# Design variants of a 79-residue minibinder against LPS-assembly lipoprotein

The target is LPS-assembly lipoprotein, from unclassified Anderseniella.

Target sequence: MRSFALVGLLALSACGYQPLYATNDDGSSVSQKLAEVNVAQQSDRVSQLVRNEIVSSTRPVGTQAQDRYYLKLQAKGDAQTLIDTQDTVHRRLAYNLTTKFQLVDAATSNVVFSGQAFSRVPYDRLDASFANVQARVNAEEQAAKQVGQEVRTRLAAFLATN

Starting binder sequence: SHDDEEEEEELLYAFVLKAIDNPNMLKRIISYAEQQNDPEVKEAIKKVRAAKKSGDRKKQVEAFKELIKLLDKKFDEEQ

All structures and rankings here are computed; no complex was observed and no affinity was measured.

## 1. F to L at position 15

The first variant carries F to L at position 15, in helix 1 of the binder. It ranks level with the starting design, which therefore stays the working design. F15 packs against F130 of the target, and L15 does the same. Leucine gives up the aromatic ring but remains hydrophobic, which probably explains why little changes.

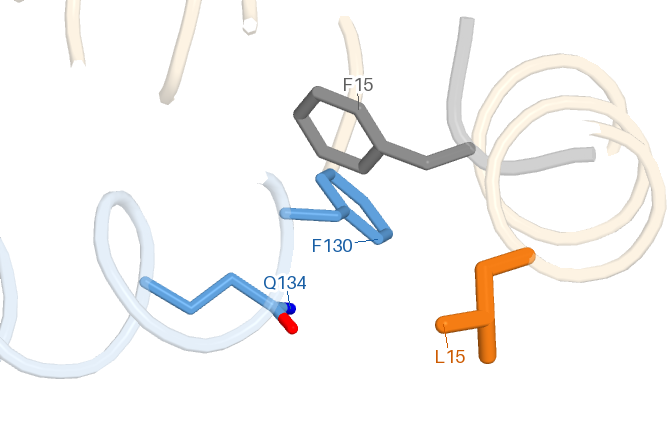
Close-up of F to L at position 15, with the old side chain in gray, the new one in orange and target residues F130 and Q134 in blue. The close-ups each come from a single predicted structure, whose polar contacts are dashed; a bond that most other predictions lack is treated as absent in the text.

## 2. I to A at position 68

This variant changes I to A at position 68, in helix 4. It ranks lower than the working design and is set aside. I68 packs on target residues S129, F130 and V133; A68 still meets S129 and F130 but loses V133. Elsewhere, binder residue Y32 loses its H-bond to E140, and D76 no longer packs on R125. New contacts from M25 to Q134 and from I29 to V133 do not make up the difference. The likeliest reason is size: alanine is too small to cover the same hydrophobic surface.

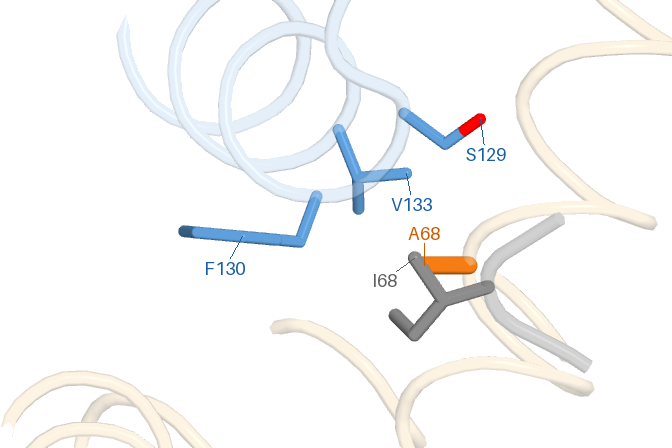
Close-up of I to A at position 68, with target residues S129, F130 and V133.

## 3. M to L at position 25 and I to F at position 29

Two changes in helix 2 come together here: M to L at position 25 and I to F at position 29. The pair is predicted to stabilize the complex, and both are carried forward into the new working design. Neither M25 nor L25 holds a lasting contact with the target. I29 only grazes V133 of the target, whereas F29 packs against it, so the larger aromatic side chain may account for much of the gain, though the pair is not separated. The variant also moves E8 out of its unfavorable closeness to D127, another acid, while R28 loses its H-bond to N138 and its salt bridge with E141.

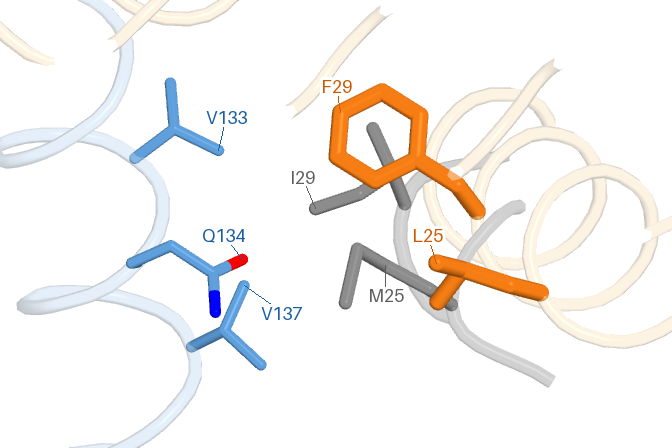
Close-up of M to L at position 25 and I to F at position 29, with target residues V133, Q134 and V137.

## 4. L to A at position 11 and F to Q at position 15

Both changes in this variant lie in helix 1: L to A at position 11 and F to Q at position 15. Together they leave the predicted ranking essentially unchanged, and the working design stands. L11 has only a glancing contact with F130 of the target, and A11 has none. Q15 still packs on F130, as F15 does. Around them the exchanges are mixed: A19 now packs on F130 and R28 forms an H-bond to N138, but E8 leaves A128 and sits near the like-charged D127. These shifts may offset one another.

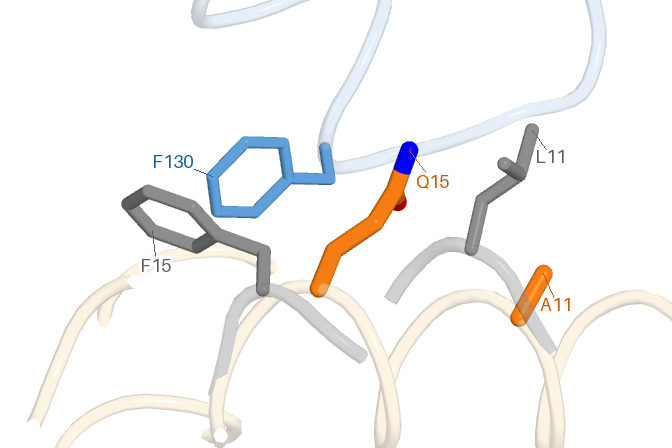
Close-up of L to A at position 11 and F to Q at position 15, with target residue F130.

## 5. Q to F at position 60

Here Q becomes F at position 60, in helix 4. The variant is neither a better nor a poorer predicted binder, and the change is not kept. Neither side chain holds a lasting contact with the target, so a small effect is unsurprising. Some contacts do appear elsewhere, with E8 reaching F130 and L71 packing on V133, but they bring no predicted benefit.

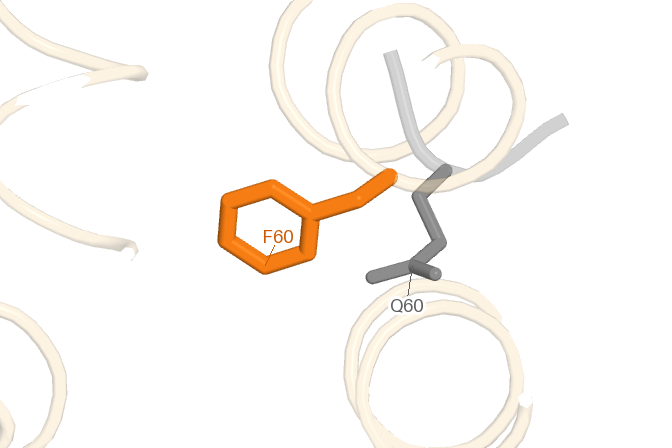
Close-up of Q to F at position 60, where no target residue is close enough to be drawn.

## 6. E to L at position 8 and E to D at position 78

This variant combines E to L at position 8, in helix 1, with E to D at position 78, in helix 4. It is predicted to bind worse, and the working design is retained. E8 packs on A128 of the target and its side chain forms an H-bond to the backbone of S129. L8 packs on D127 and A128 but cannot make that H-bond. D78 keeps the salt bridge with R136 that E78 makes. The contacts therefore point toward the lost polarity at position 8, although the two changes are not tested apart.

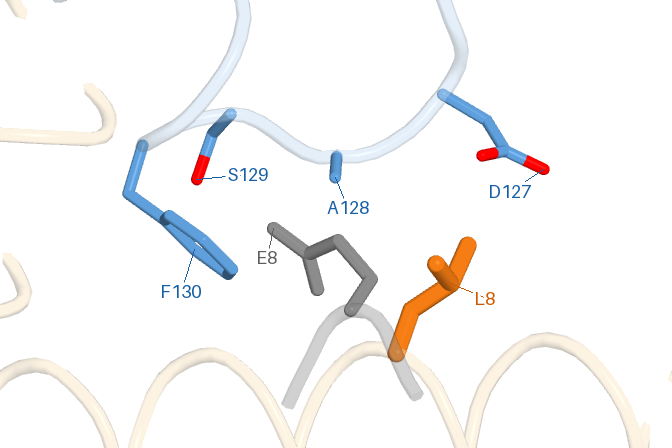
Close-up of E to L at position 8, with target residues D127, A128, S129 and F130.

## 7. F to G at position 15

Position 15 in helix 1 changes again, this time from F to G. The variant ranks higher and becomes the working design, carrying G15 forward. F15 packs on F130 of the target, while G15, with no side chain beyond hydrogen, just grazes it. In exchange, A19 packs on F130, E8 gains an H-bond to S129, and R28 gains one to N138. A plausible reading is that removing the bulky ring lets its neighbors sit closer, which is worth more than the contact given up.

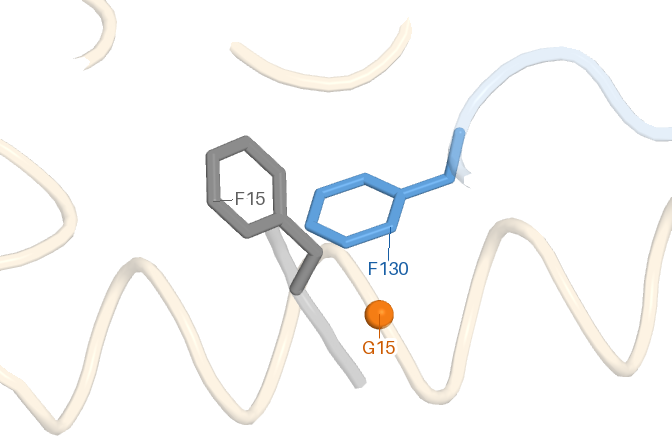
Close-up of F to G at position 15, with target residue F130.

## 8. G to F at position 15 and D to E at position 76

This variant returns position 15 from G to F and also changes D to E at position 76, in helix 4. The combination is predicted to destabilize the complex relative to the working design, so neither change is kept. F15 packs on F130 again, but the contacts that accompanied G15 disappear: A19 to F130, E8 to S129 and R28 to N138. At position 76, the acid keeps its salt bridge with the target's R125 but loses the one with R91. Restoring the bulky ring is a likely contributor; the share due to E76 cannot be told.

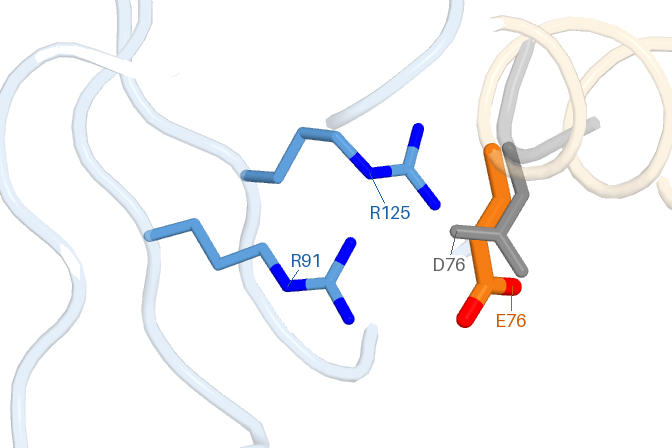
Close-up of D to E at position 76, with target residues R91 and R125.

## 9. E to D at position 8

A single change, E to D at position 8, shortens an acidic side chain in helix 1. It gives a predicted loss, and E8 remains. E8 packs on A128 and forms H-bonds to both the side chain and the backbone of S129 on the target. D8 keeps only the H-bond to the backbone. The charge is the same, so the shorter reach of aspartate is the probable cause. Q79 of the binder also loses an H-bond to T81.

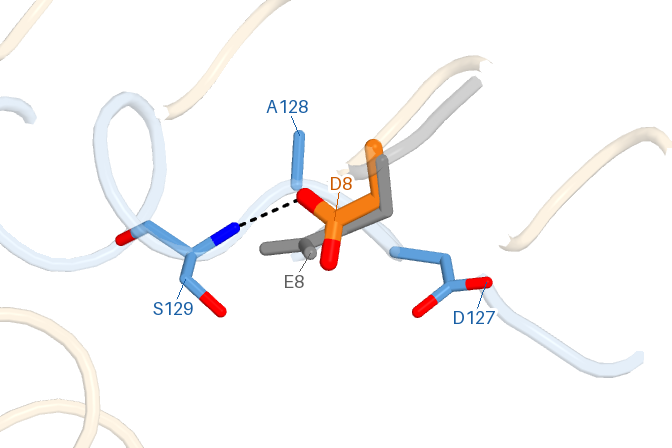
Close-up of E to D at position 8, with target residues D127, A128 and S129.

## 10. D to Y at position 72

At position 72, in helix 4, D gives way to Y. This variant ranks far lower than the working design and is rejected. D72 forms a salt bridge with R125 of the target and H-bonds to S129 and N132. Y72 still packs on S129 and N132 and forms an H-bond to the backbone of L126, but it has no negative charge to pair with R125. D76 loses its salt bridge with R91 as well. Losing acidic character beside target arginines is the most likely reason for so large a drop.

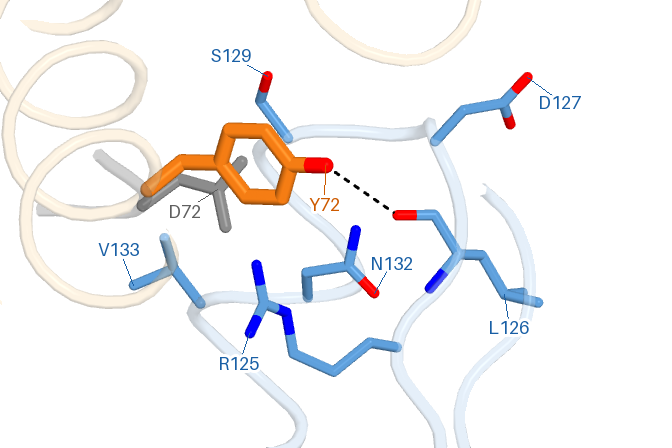
Close-up of D to Y at position 72, with target residues R125, L126, D127, S129, N132 and V133.

## 11. R to L at position 28 and Q to R at position 79

Two polar residues change together: R to L at position 28, in helix 2, and Q to R at position 79, in the loop at the end of the chain. The variant is a poorer predicted binder, and both original residues stay. R28 pairs with E141 of the target and forms an H-bond to N138; L28 holds neither. Q79 packs on L93 and forms H-bonds to T81, all of which R79 loses. Leucine cannot replace the polar contacts of arginine, but the loss cannot be divided between the two positions.

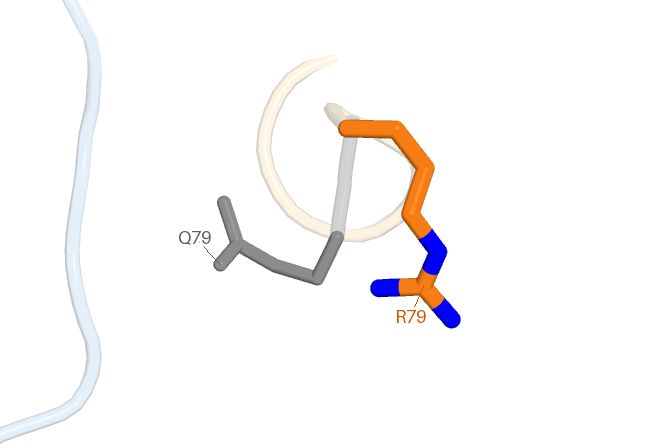
Close-up of Q to R at position 79, with the old binder laid onto the new pose and no target residue close enough to be drawn.

## 12. R to Y at position 28

Position 28 in helix 2 now changes from R to Y on its own. The variant is predicted to bind about as well as the working design, which keeps R28. The arginine's salt bridge with E141 and H-bond to N138 are replaced by H-bonds from Y28 to R45 and E141 of the target, plus packing on V137. Tyrosine is both polar and aromatic, so it can plausibly compensate for the lost charge. Contacts from F29 to Q134 and from Q79 to T81 are lost.

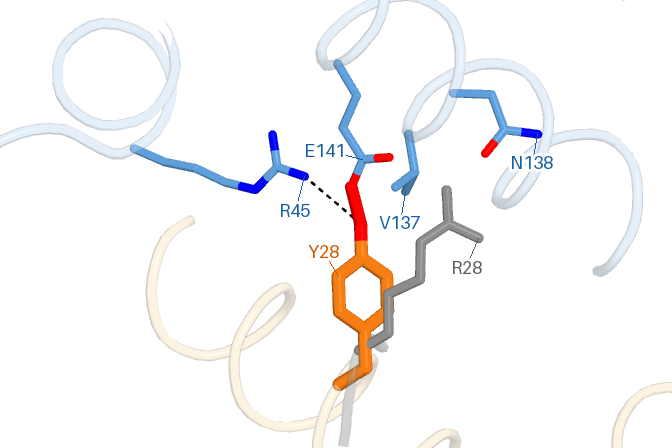
Close-up of R to Y at position 28, with target residues R45, V137, N138 and E141.

## 13. F to M at position 75

This variant changes F to M at position 75, in helix 4. It is a better predicted binder, and M75 joins the working design. F75 packs on V133 and R136 of the target; M75 keeps both and adds N132. Methionine's flexible, unbranched side chain may fit this mixed surface more easily than a rigid ring. In helix 2, S31 gains an H-bond to R45 and Q35 one to E140, while Y32 trades its H-bond to E140 for packing on R136. D72 loses its H-bond to S129.

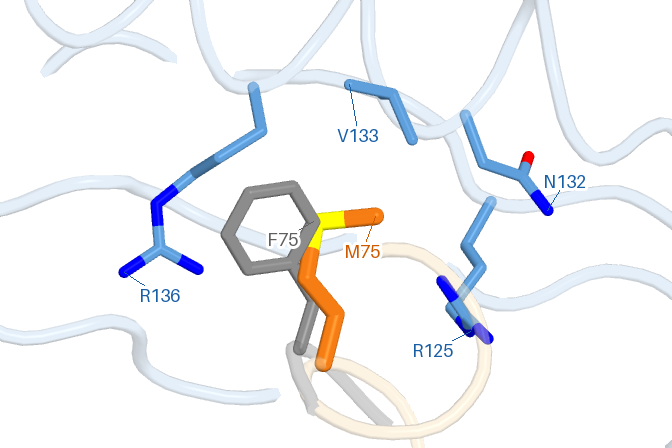
Close-up of F to M at position 75, with target residues R125, N132, V133 and R136.

## 14. F to M at position 29 and Q to N at position 79

Here F becomes M at position 29, in helix 2, and Q becomes N at position 79, in the terminal loop. The pair brings no real predicted gain or loss, and the working design is unchanged. M29 packs on the same target residues as F29: F130, V133 and Q134. Both Q79 and N79 touch the target only loosely. One large hydrophobic side chain replacing another is consistent with the even result.

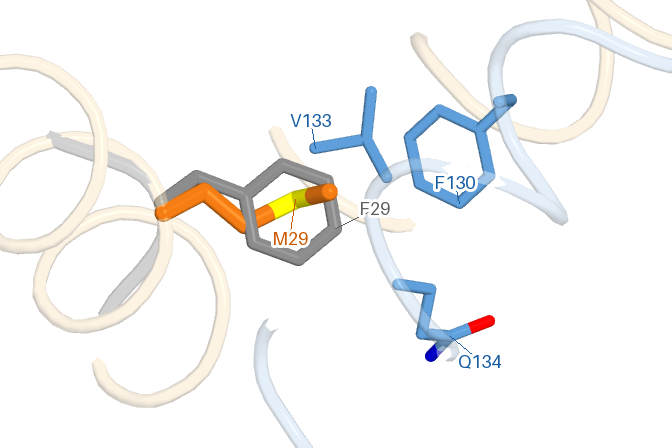
Close-up of F to M at position 29, with target residues F130, V133 and Q134.

## 15. Y to L at position 32 and D to E at position 76

This variant joins Y to L at position 32, in helix 2, with D to E at position 76, in helix 4. It ranks on a par with the working design, so neither change is adopted. Y32 packs on R45, R136, V137 and E140 of the target; L32 keeps only R136 and V137. E76 retains the salt bridges with R91 and R125. D72 gains an H-bond to S129 but loses the one its backbone makes to R125. Gains and losses may cancel, and the pairing hides what either change does alone.

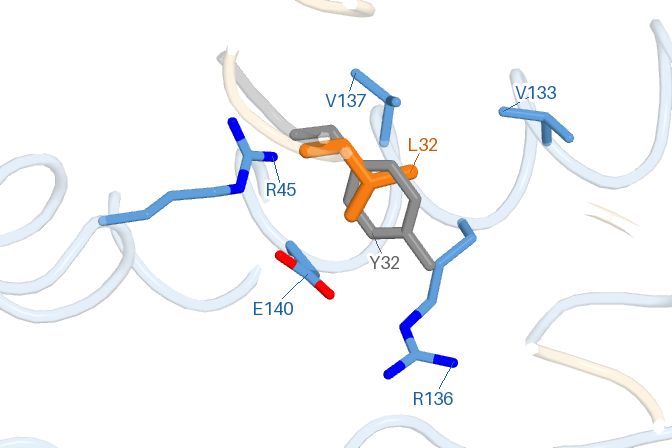
Close-up of Y to L at position 32, with target residues R45, V133, R136, V137 and E140.

## 16. Q to S at position 35 and D to E at position 76

The two changes here are Q to S at position 35, in helix 2, and D to E at position 76, in helix 4. Together they yield a predicted gain, and both enter the working design. S35 still packs on R45 of the target but gives up the H-bond that Q35 makes to E140. E76 keeps both salt bridges, with R91 and R125, and D72 regains an H-bond to S129. That regained bond may help, but the contacts do not clearly explain the improvement or show which change matters more.

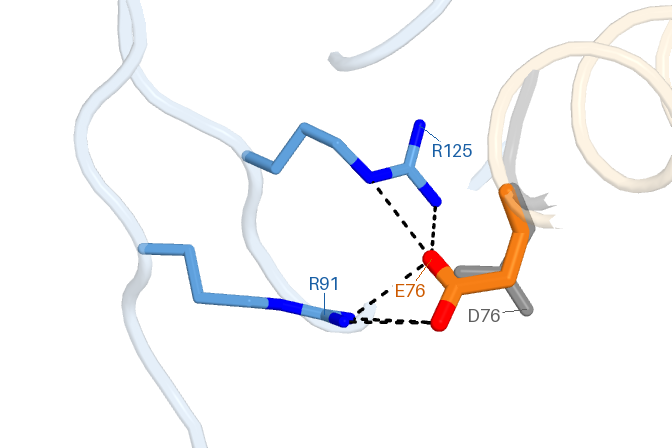
Close-up of D to E at position 76, with target residues R91 and R125.

## 17. R to L at position 28 and L to H at position 71

This variant changes R to L at position 28, in helix 2, and L to H at position 71, in helix 4. It is predicted to bind far worse, and the working design stays as it is. R28 pairs with E141 and forms an H-bond to N138 of the target, while L71 packs on V133. The variant's modelled placement on the target is too uncertain for its new contacts to be read. Losing a charged residue and a hydrophobic one together is a reasonable suspect, but the blame cannot be divided.

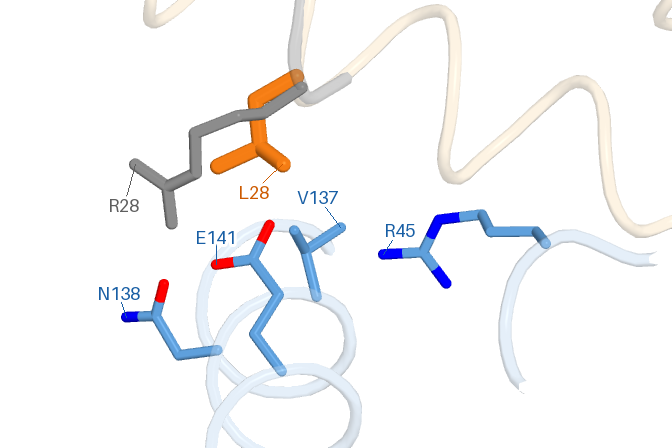
Close-up of R to L at position 28, with the variant laid onto the earlier design's pose and target residues R45, V137, N138 and E141.

## The best design

The best design overall is the working design reached with S35 and E76. It differs from the start by G15, L25, F29, S35, M75 and E76, and ranks far higher, with a confidently predicted interface.

Final binder sequence: SHDDEEEEEELLYAGVLKAIDNPNLLKRFISYAESQNDPEVKEAIKKVRAAKKSGDRKKQVEAFKELIKLLDKKMEEEQ

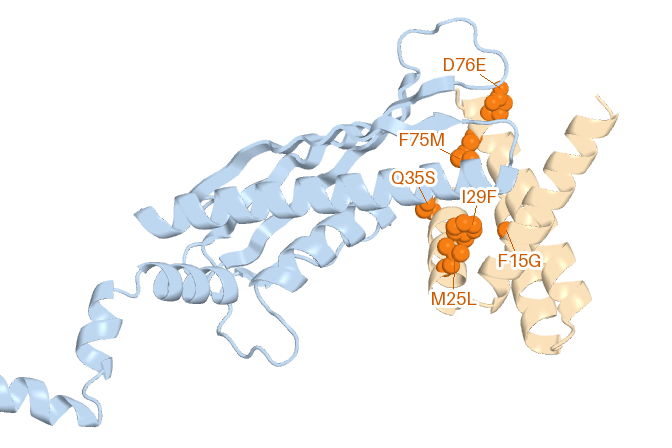
The whole final complex, with the target in pale blue, the binder in pale orange and the side chains that differ from the start as orange spheres.

## What this target wants from a binder

The predictions favor a binder that covers the hydrophobic patch around F130 and V133 and places acids beside the target's arginines. In helix 4, position 68 needs a hydrophobic side chain larger than alanine, and position 75 favors flexible M over F. L71 also packs on V133, but its replacement by H is tested only alongside a change at position 28. In helix 2, a large hydrophobic residue suits position 29: F arrives in a favorable pair, and M holds level in another.

Acidic residues carry the other half of the interface. D72 faces R125, and replacing it with Y is the most damaging single change. Position 76 should stay acidic; E keeps the pairing with R125 in every pose, but its own effect is never isolated. Position 8 favors E, whose length as well as polarity appears to matter, since D alone ranks lower. Position 28 accepts R or Y, both able to form H-bonds, while L appears only in losing pairs.

Bulk is not always useful. At position 15, G outranks F, whereas L matches F, as does Q when paired with a change at position 11. The predictions therefore advise against crowding F130 from helix 1, removing acids near R91 and R125, or trimming the hydrophobic contacts to V133.